# Mutating an antibody against an Acinetobacter zinc-binding domain

The target is a zinc-binding domain-containing protein from Acinetobacter celticus.

Target sequence: MPSKVNKVDQPSKYIETELGKEKLCIECNEYWPLDDEFWSHRIVALVGGNTSKRYESVCKSCYDIRYRPNRTKTKNRIKSAYEKRAVI

Starting antibody Fv, numbered sequentially along each chain: VH: QVQLVQSGAEVKKPGASVKVSCKASGYTFTLFMMHWVRQAPGQGLEWMGEINPILGTTNYNEKFKSRVTMTRDTSTSTVYMELSSLRSEDTAVYYCARGFGKSGLDLWGQGTTVTVSS VL: DIQMTQSPSSLSASVGDRVTITCRASQGISFLLAWYQQKPGKAPKLLIYSADDLQTGVPSRFSGSGSGTDFTFTISSLQPEDIATYYCQQSYRSPWTFGQGTKLEIK

Structure prediction before any mutation:
Amino acid sequence: MPSKVNKVDQPSKYIETELGKEKLCIECNEYWPLDDEFWSHRIVALVGGNTSKRYESVCKSCYDIRYRPNRTKTKNRIKSAYEKRAVI
Amino acid sequence: QVQLVQSGAEVKKPGASVKVSCKASGYTFTLFMMHWVRQAPGQGLEWMGEINPILGTTNYNEKFKSRVTMTRDTSTSTVYMELSSLRSEDTAVYYCARGFGKSGLDLWGQGTTVTVSS
Amino acid sequence: DIQMTQSPSSLSASVGDRVTITCRASQGISFLLAWYQQKPGKAPKLLIYSADDLQTGVPSRFSGSGSGTDFTFTISSLQPEDIATYYCQQSYRSPWTFGQGTKLEIK
Repeated sequence: MPSKVNKVDQPSKYIETELGKEKLCIECNEYWPLDDEFWSHRIVALVGGNTSKRYESVCKSCYDIRYRPNRTKTKNRIKSAYEKRAVI
Repeated sequence: QVQLVQSGAEVKKPGASVKVSCKASGYTFTLFMMHWVRQAPGQGLEWMGEINPILGTTNYNEKFKSRVTMTRDTSTSTVYMELSSLRSEDTAVYYCARGFGKSGLDLWGQGTTVTVSS
Repeated sequence: DIQMTQSPSSLSASVGDRVTITCRASQGISFLLAWYQQKPGKAPKLLIYSADDLQTGVPSRFSGSGSGTDFTFTISSLQPEDIATYYCQQSYRSPWTFGQGTKLEIK
């Protein structure tokens, strides 16, 4: 399929910040901390018996805004991330 | 101190372009999106677009998309907004503003007055 | 585009009064609504984000409520320094849009 040349014009899926590794949400175009607070994941079995944790491409906040619009956790998640970034 | 400082007032003729700068200080420039909002005299606020300071990627209000260009320089923590083919109705105060998530614009520059007149 | 309609367009109140401003979105915007205060010649100042979260450093007399399409901004006890124009703004869908503003005056 499409060559890696197209990746030159695409945003990086991951960045490193002072707060740690973050992943790009394809829906809101924001980076969020790469952890279970901000992302849903699956456990995927690998060859050789090992497993891999695969985070979704849409953050929990965007998912909740679309499907669970009054959920207090979404607002608290966003507020917590904001407060942490504002002090660094 | 945490602040956004914009370039000075501009007077332009119709058809010209203007480039406004916005320098961030006192916070980690790359952790927050930057937005541009304008306000014509006696009018309300109009969102022009946003730029991701890490990637330089943009999302423009369609109204301005053909005439606006937003860029940034991470080494100087500065964003730029250029508006081309100026018209008299582009006379306004132009603000840069920092955003986080979709939570609103929590830090604003002092504004740059752009006057377009014959 | 999502249209934001504020009510009233202007109001006059006395120091100590409870002041209420409403904002209606033309379609559902969840909790993605912010309120700003703007004084003449100054940049807007964020007061409330995510419908009801108070921005750091903003006095507790300011509050917000609502979700979906109907939102309310309240000043519990009006102070002389609250003379300003107030704007709501949705961030649910591009382009972000502001209400037309509410000019607040002291009697």

Structures and outcomes alike are computed rather than measured, with each change judged by how the predicted interface scores.

## 1. Light-chain F31→M + Q55→L

What happens when CDR-L1 loses an aromatic ring and CDR-L2 an amide?

Result: The variant scores below the starting design, which remains the working design. Light-chain F31 lies against target I65, T74, K75 and I78, and light-chain Q55 hydrogen-bonds to target Y82. Methionine lacks the flat face and leucine cannot make that bond, but with no reliable pose predicted, either explanation is an inference.

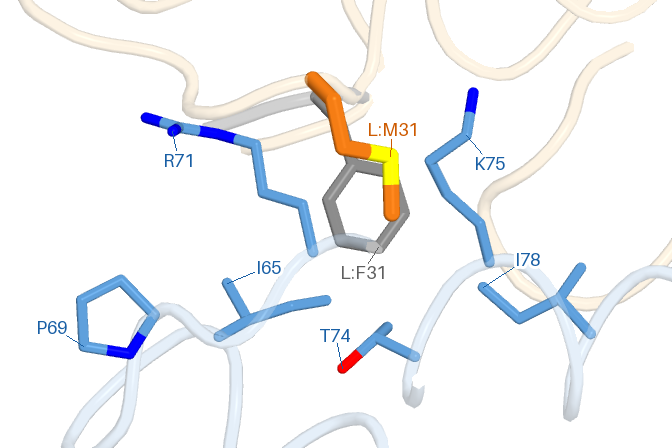
Light-chain F31→M near target I65, T74, K75 and I78, with the old side chain gray, the new one orange and target residues blue. Here and below, any dashes link polar atoms that lie close in one sampled model; a bond that most other predictions lack is treated as absent in the text.

## 2. Heavy-chain T28→H + M33→K + I54→W

How do a ring and a charge in CDR-H1 fare with a larger side chain in CDR-H2?

Result: Together they score below the working design. Originally, heavy-chain T28 hydrogen-bonds to the backbone of target I88, while M33 and I54 touch target E30 and I15, respectively. Lysine could suit the glutamate and tryptophan might crowd the isoleucine, but the variant's placement is too uncertain to tell.

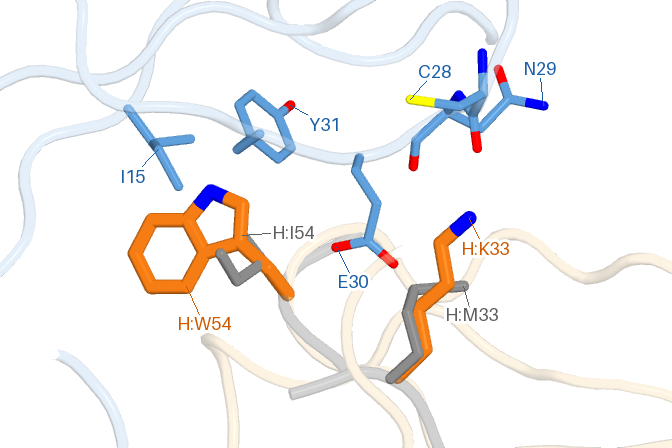
Heavy-chain I54→W and M33→K, overlaid on the earlier pose near target I15, N29, E30 and Y31.

## 3. Heavy-chain L55→D + light-chain L32→K + S50→D

What if CDR-H2, CDR-L1 and CDR-L2 each take a charge?

Result: This variant scores below the working design. Heavy-chain L55 rests on target P11 and Y31, light-chain L32 meets target I65, and the light-chain S50 backbone hydrogen-bonds to target K75. No dependable pose emerges, though burying charges against nonpolar surfaces is a plausible cost.

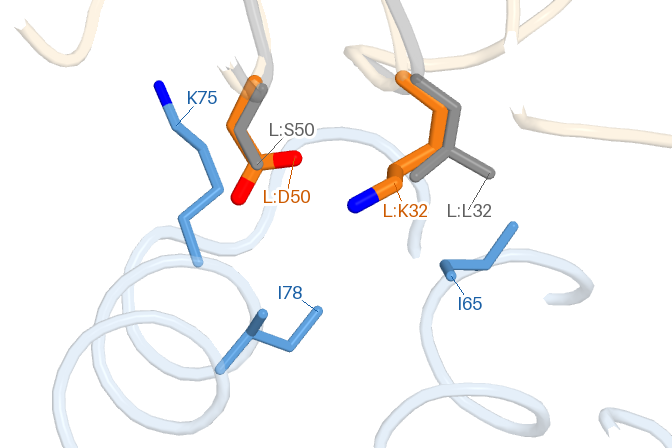
Light-chain S50→D and L32→K, overlaid on the earlier pose near target I65, K75 and I78.

## 4. Heavy-chain T28→D + G101→I + light-chain Q55→E

What comes of acids in CDR-H1 and CDR-L2, plus a branched residue in CDR-H3?

Result: The combination scores below the working design. It alters the hydrogen-bond partners of target I88 and Y82, and adds bulk where heavy-chain G101 only grazes target E30 and W32. Without a trustworthy pose, contacts cannot identify the cause.

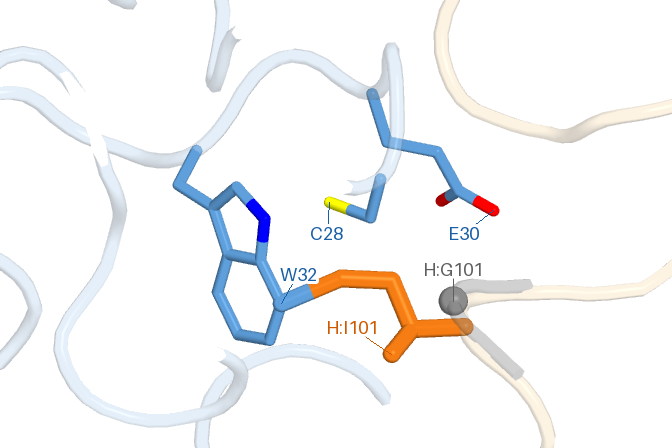
Heavy-chain G101→I near target C28, E30 and W32.

## 5. Heavy-chain L31→E + L55→W + light-chain D53→F

How does an acid in CDR-H1 combine with rings in CDR-H2 and CDR-L2?

Result: The variant scores about level with the working design and is not kept. Heavy-chain W55 adds contact with target S12 and a hydrogen bond to target Y31. Light-chain F53 leans on target K75 and K79, where aspartate scarcely reached K75.

However, heavy-chain E31 still touches target R85 but gives up leucine's backbone bond to it and its contacts with target T17 and I88. The bonds from heavy-chain T28 and light-chain S50 also disappear, so gains and losses may cancel.

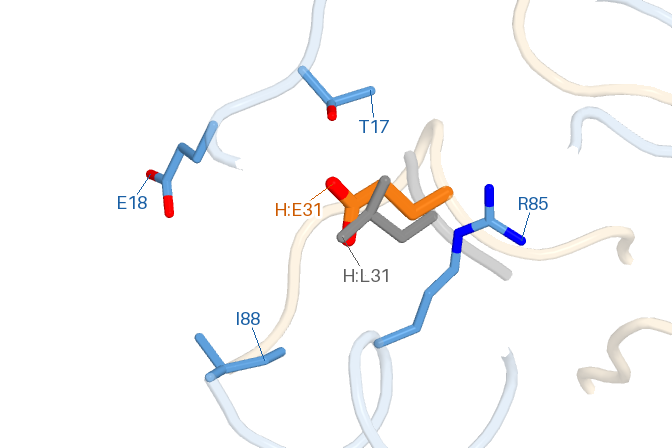
Heavy-chain L31→E near target T17, E18, R85 and I88.

## 6. Heavy-chain L55→K + F100→R

What do positive charges do at nonpolar positions in CDR-H2 and CDR-H3?

Result: The pair scores below the working design. Besides removing the leucine beside target P11 and Y31, it replaces a ring nestled among target W32, I78, A81, Y82 and R85. Arginine probably suits that largely nonpolar, partly positive site poorly, although no firm pose confirms this.

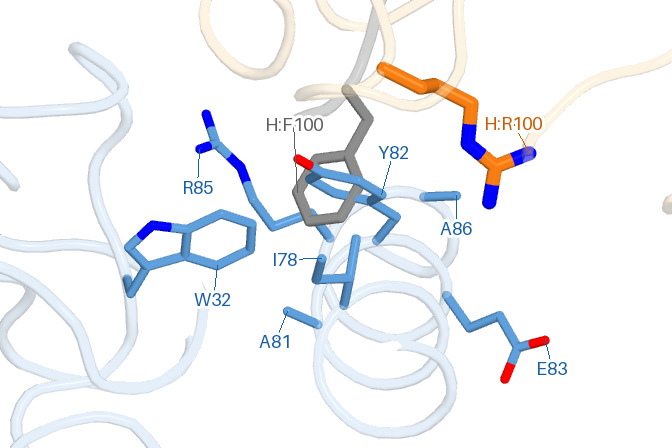
Heavy-chain F100→R near target W32, I78, A81, Y82 and R85.

## 7. Heavy-chain L31→W + G101→W + light-chain S30→D

What follows from tryptophans in CDR-H1 and CDR-H3, with an acid in CDR-L1?

Result: Scoring above the working design, this variant replaces it. Where glycine hardly touched, heavy-chain W101 spreads across target C28, W32, S61, C62, I65, T74 and I78, and its backbone hydrogen-bonds to target E30. Heavy-chain W31 keeps target R85 and I88, exchanging T17 for E18 and L19. Light-chain D30, like serine, only skims target I65 and P69.

Filling space between the target's strand and helices looks helpful, but no mutation is tested alone.

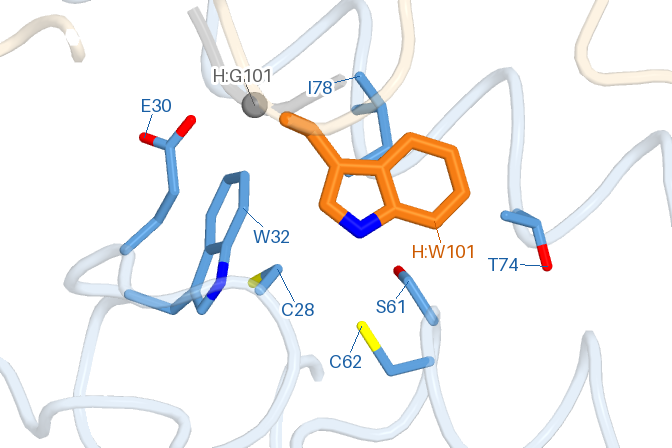
Heavy-chain G101→W near target C28, E30, W32, S61, C62, T74 and I78.

## 8. Heavy-chain N52→L + light-chain F31→Y + D52→E

What if CDR-H2 loses an amide while CDR-L1 and CDR-L2 change conservatively?

Result: It scores below the working design. Heavy-chain L52 touches target Y31 but cannot make asparagine's hydrogen bond to the target N29 backbone. Light-chain Y31 loses the phenylalanine's contact with target T74, while light-chain E52 preserves the salt bridge to target K75. The missing hydrogen bond is one likely cost.

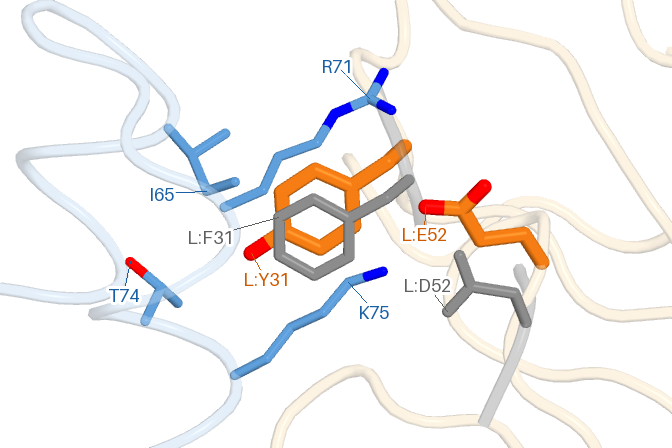
Light-chain F31→Y and D52→E near target I65, R71, T74 and K75.

## 9. Heavy-chain M33→K + K102→R + S103→L

How does lysine in CDR-H1 fare alongside arginine and leucine in CDR-H3?

Result: The variant scores above the working design, and all three mutations carry forward. Heavy-chain K33 retains methionine's contact with target E30, adds N29, and hydrogen-bonds to the target C28 backbone. Heavy-chain R102 forms a salt bridge with target E27, which lysine scarcely reached. Heavy-chain L103 covers target I78 and Y82, where serine only brushed I78.

Each chemistry appears matched to its surroundings. M33→K also appeared in variant 2, so a losing combination need not condemn all its members.

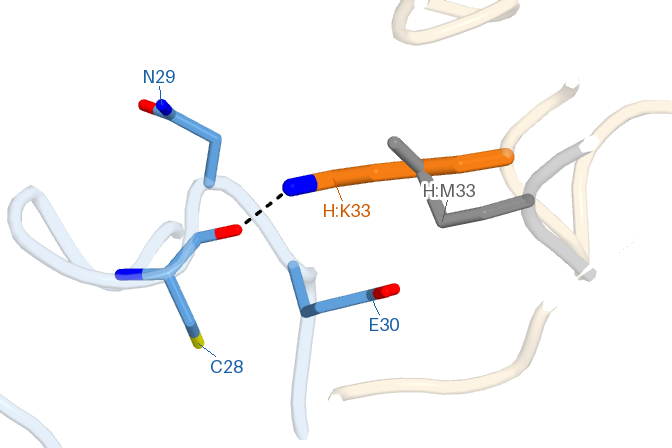
Heavy-chain M33→K near target C28, N29 and E30.

## 10. Heavy-chain L55→P + W101→Y + light-chain Y92→K

What happens with proline in CDR-H2, a smaller ring in CDR-H3 and lysine in CDR-L3?

Result: These changes score below the working design. Heavy-chain Y101 preserves tryptophan's contacts, and heavy-chain P55 keeps target P11 but releases L24 and Y31. Light-chain K92 loses tyrosine's hold on target I65, and the heavy-chain R102 salt bridge vanishes. Those last two losses may explain the decline.

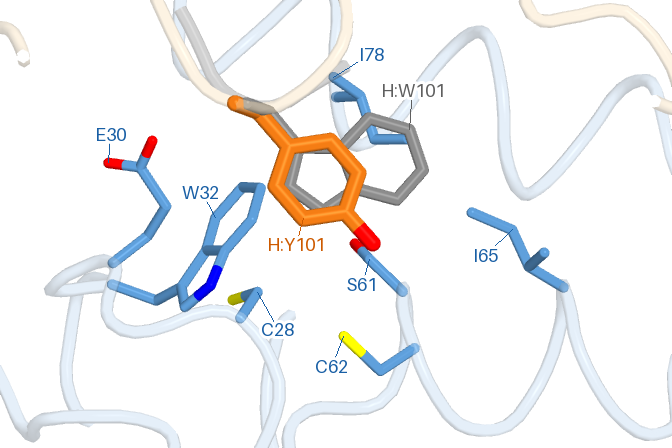
Heavy-chain W101→Y near target C28, E30, W32, S61 and I65.

## 11. Heavy-chain F100→L + light-chain F31→V + L32→V

What if nonpolar residues in CDR-H3 and CDR-L1 shrink?

Result: The variant scores far below the working design and has no reliable pose. Heavy-chain F100 had touched target W32, A81, Y82 and R85, while the light-chain pair covered target I65, T74 and K75. Smaller side chains may leave gaps, suggesting that shape matters as well as hydrophobicity.

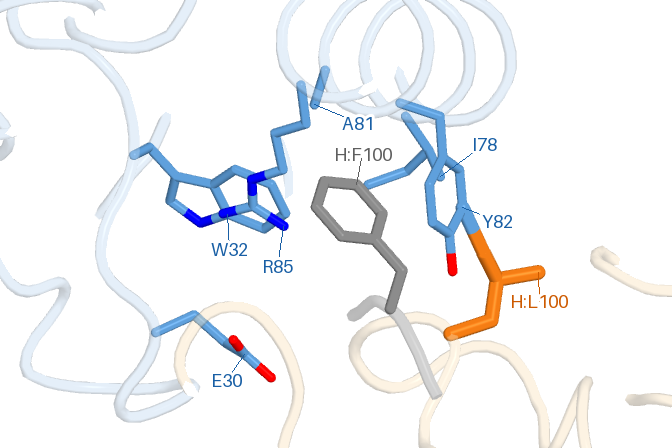
Heavy-chain F100→L near target W32, I78, A81, Y82 and R85.

## 12. Heavy-chain L55→Y + F100→V + light-chain F31→E

What if CDR-H2 gains a ring while CDR-H3 and CDR-L1 each lose one?

Result: This combination scores far below the working design, with its placement unresolved. Tyrosine replaces the leucine against target P11, L24 and Y31. Both phenylalanines that lay along the target's helices are gone, as in variant 11, making their joint loss a reasonable suspect.

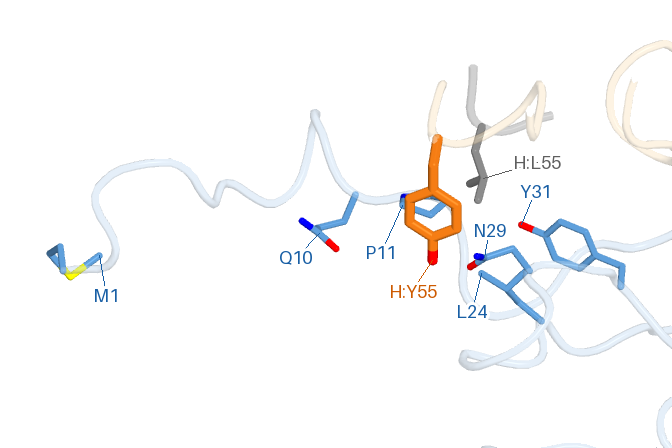
Heavy-chain L55→Y near target P11, L24, N29 and Y31.

## 13. Heavy-chain F100→Y + L103→G

How does CDR-H3 respond to gaining a hydroxyl and losing a side chain?

Result: The pair scores below the working design. Heavy-chain Y100 keeps phenylalanine's contacts, adds target E30 and hydrogen-bonds to target R85. Heavy-chain G103, however, gives up target I78 and Y82, and the heavy-chain R102 salt bridge breaks. Glycine may loosen the loop, outweighing the new bond.

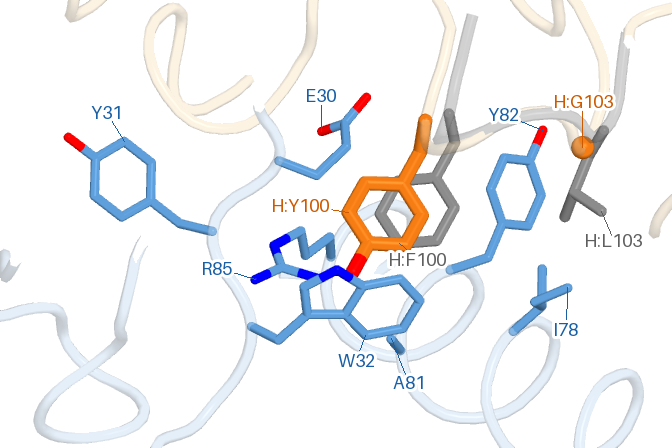
Heavy-chain F100→Y and L103→G near target E30, W32, I78, Y82 and R85.

## 14. Heavy-chain F32→Q + L55→G

What comes of an amide in CDR-H1 and a glycine in CDR-H2?

Result: The variant scores far above the working design and takes its place. Neither new residue keeps steady contact, although heavy-chain F32 had touched target Y82 and R85, and L55 had touched target P11, L24 and Y31.

Instead, the pose shifts. Heavy-chain K33 gains a salt bridge to target E30, heavy-chain E50 hydrogen-bonds to target N29, and heavy-chain T57 reaches target P11. Heavy-chain L103 and D106 let go of target Y82. Removing bulk may permit a better seating, but the two mutations' contributions cannot be separated.

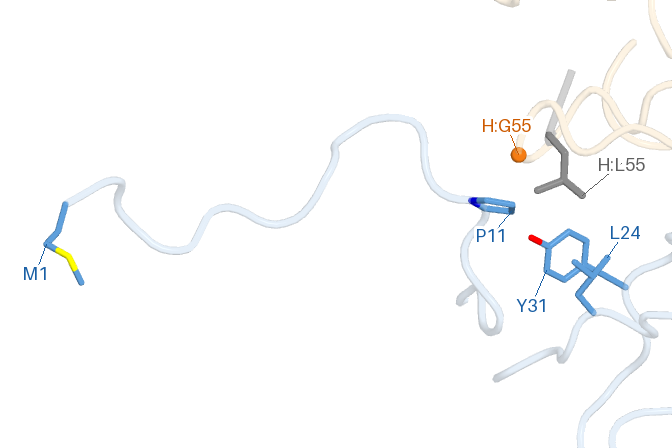
Heavy-chain L55→G near target P11, L24 and Y31.

## 15. Light-chain F31→N + D53→S + Y92→Q

What if each light-chain CDR takes a neutral, polar residue?

Result: It scores far below the working design. Light-chain N31 loses the ring's contacts with target R71, T74 and K75, and light-chain S53 loses aspartate's salt bridge to K75. Light-chain Q92 only grazes target I65, where tyrosine had rested. Light-chain D52 also loses its bridge to target R71, so both packing and charge pairing probably suffer.

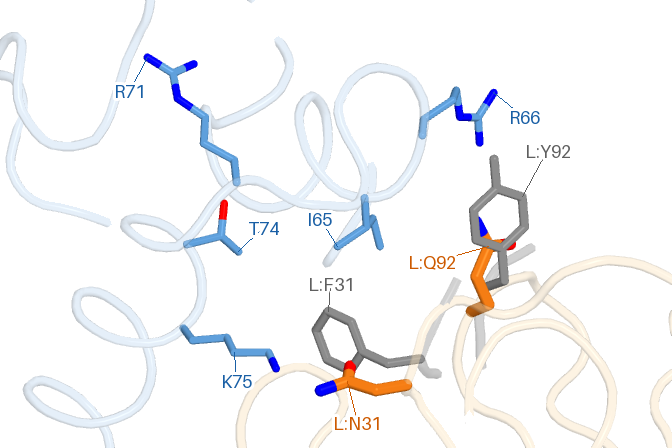
Light-chain F31→N and Y92→Q near target I65, R66, R71, T74 and K75.

## What this target wants from a binder

The best design is variant 14, which scores far above the start. It carries heavy-chain L31→W + F32→Q + M33→K + L55→G + G101→W + K102→R + S103→L, and light-chain S30→D.

Final sequence: VH: QVQLVQSGAEVKKPGASVKVSCKASGYTFTWQKMHWVRQAPGQGLEWMGEINPIGGTTNYNEKFKSRVTMTRDTSTSTVYMELSSLRSEDTAVYYCARGFWRLGLDLWGQGTTVTVSS VL: DIQMTQSPSSLSASVGDRVTITCRASQGIDFLLAWYQQKPGKAPKLLIYSADDLQTGVPSRFSGSGSGTDFTFTISSLQPEDIATYYCQQSYRSPWTFGQGTKLEIK

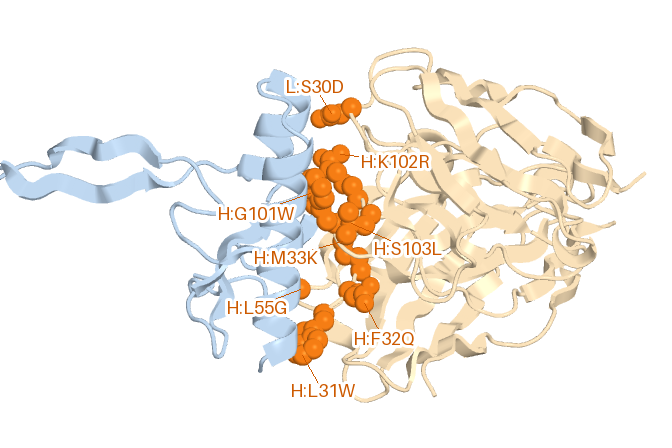
The final complex, with the target pale blue, the binder pale orange and side chains differing from the start as orange spheres.

The predictions favor a nonpolar center: aromatic heavy-chain F100 and W101 against target W32 and I78, with heavy-chain L103 alongside. Light-chain F31 supplies a ring against target R71, T74 and K75, while light-chain L32 and Y92 cover target I65.

Around that center, they favor complementary charges. Basic heavy-chain K33 and R102 meet target E30 and E27, and acidic light-chain D52 and D53 meet the basic patch of target R71 and K75. Polar heavy-chain E50, N52 and T57 hydrogen-bond to target N29. Glycine at heavy-chain 55, paired with glutamine at 32, appears to leave room for this arrangement.

The predictions disfavor combinations that remove the rings at heavy-chain 100 or light-chain 31 and 92, put charges on nonpolar contacts, or give up the heavy-chain N52 hydrogen bond. Since every variant changes several residues, these preferences are firmer for combinations than for any single position.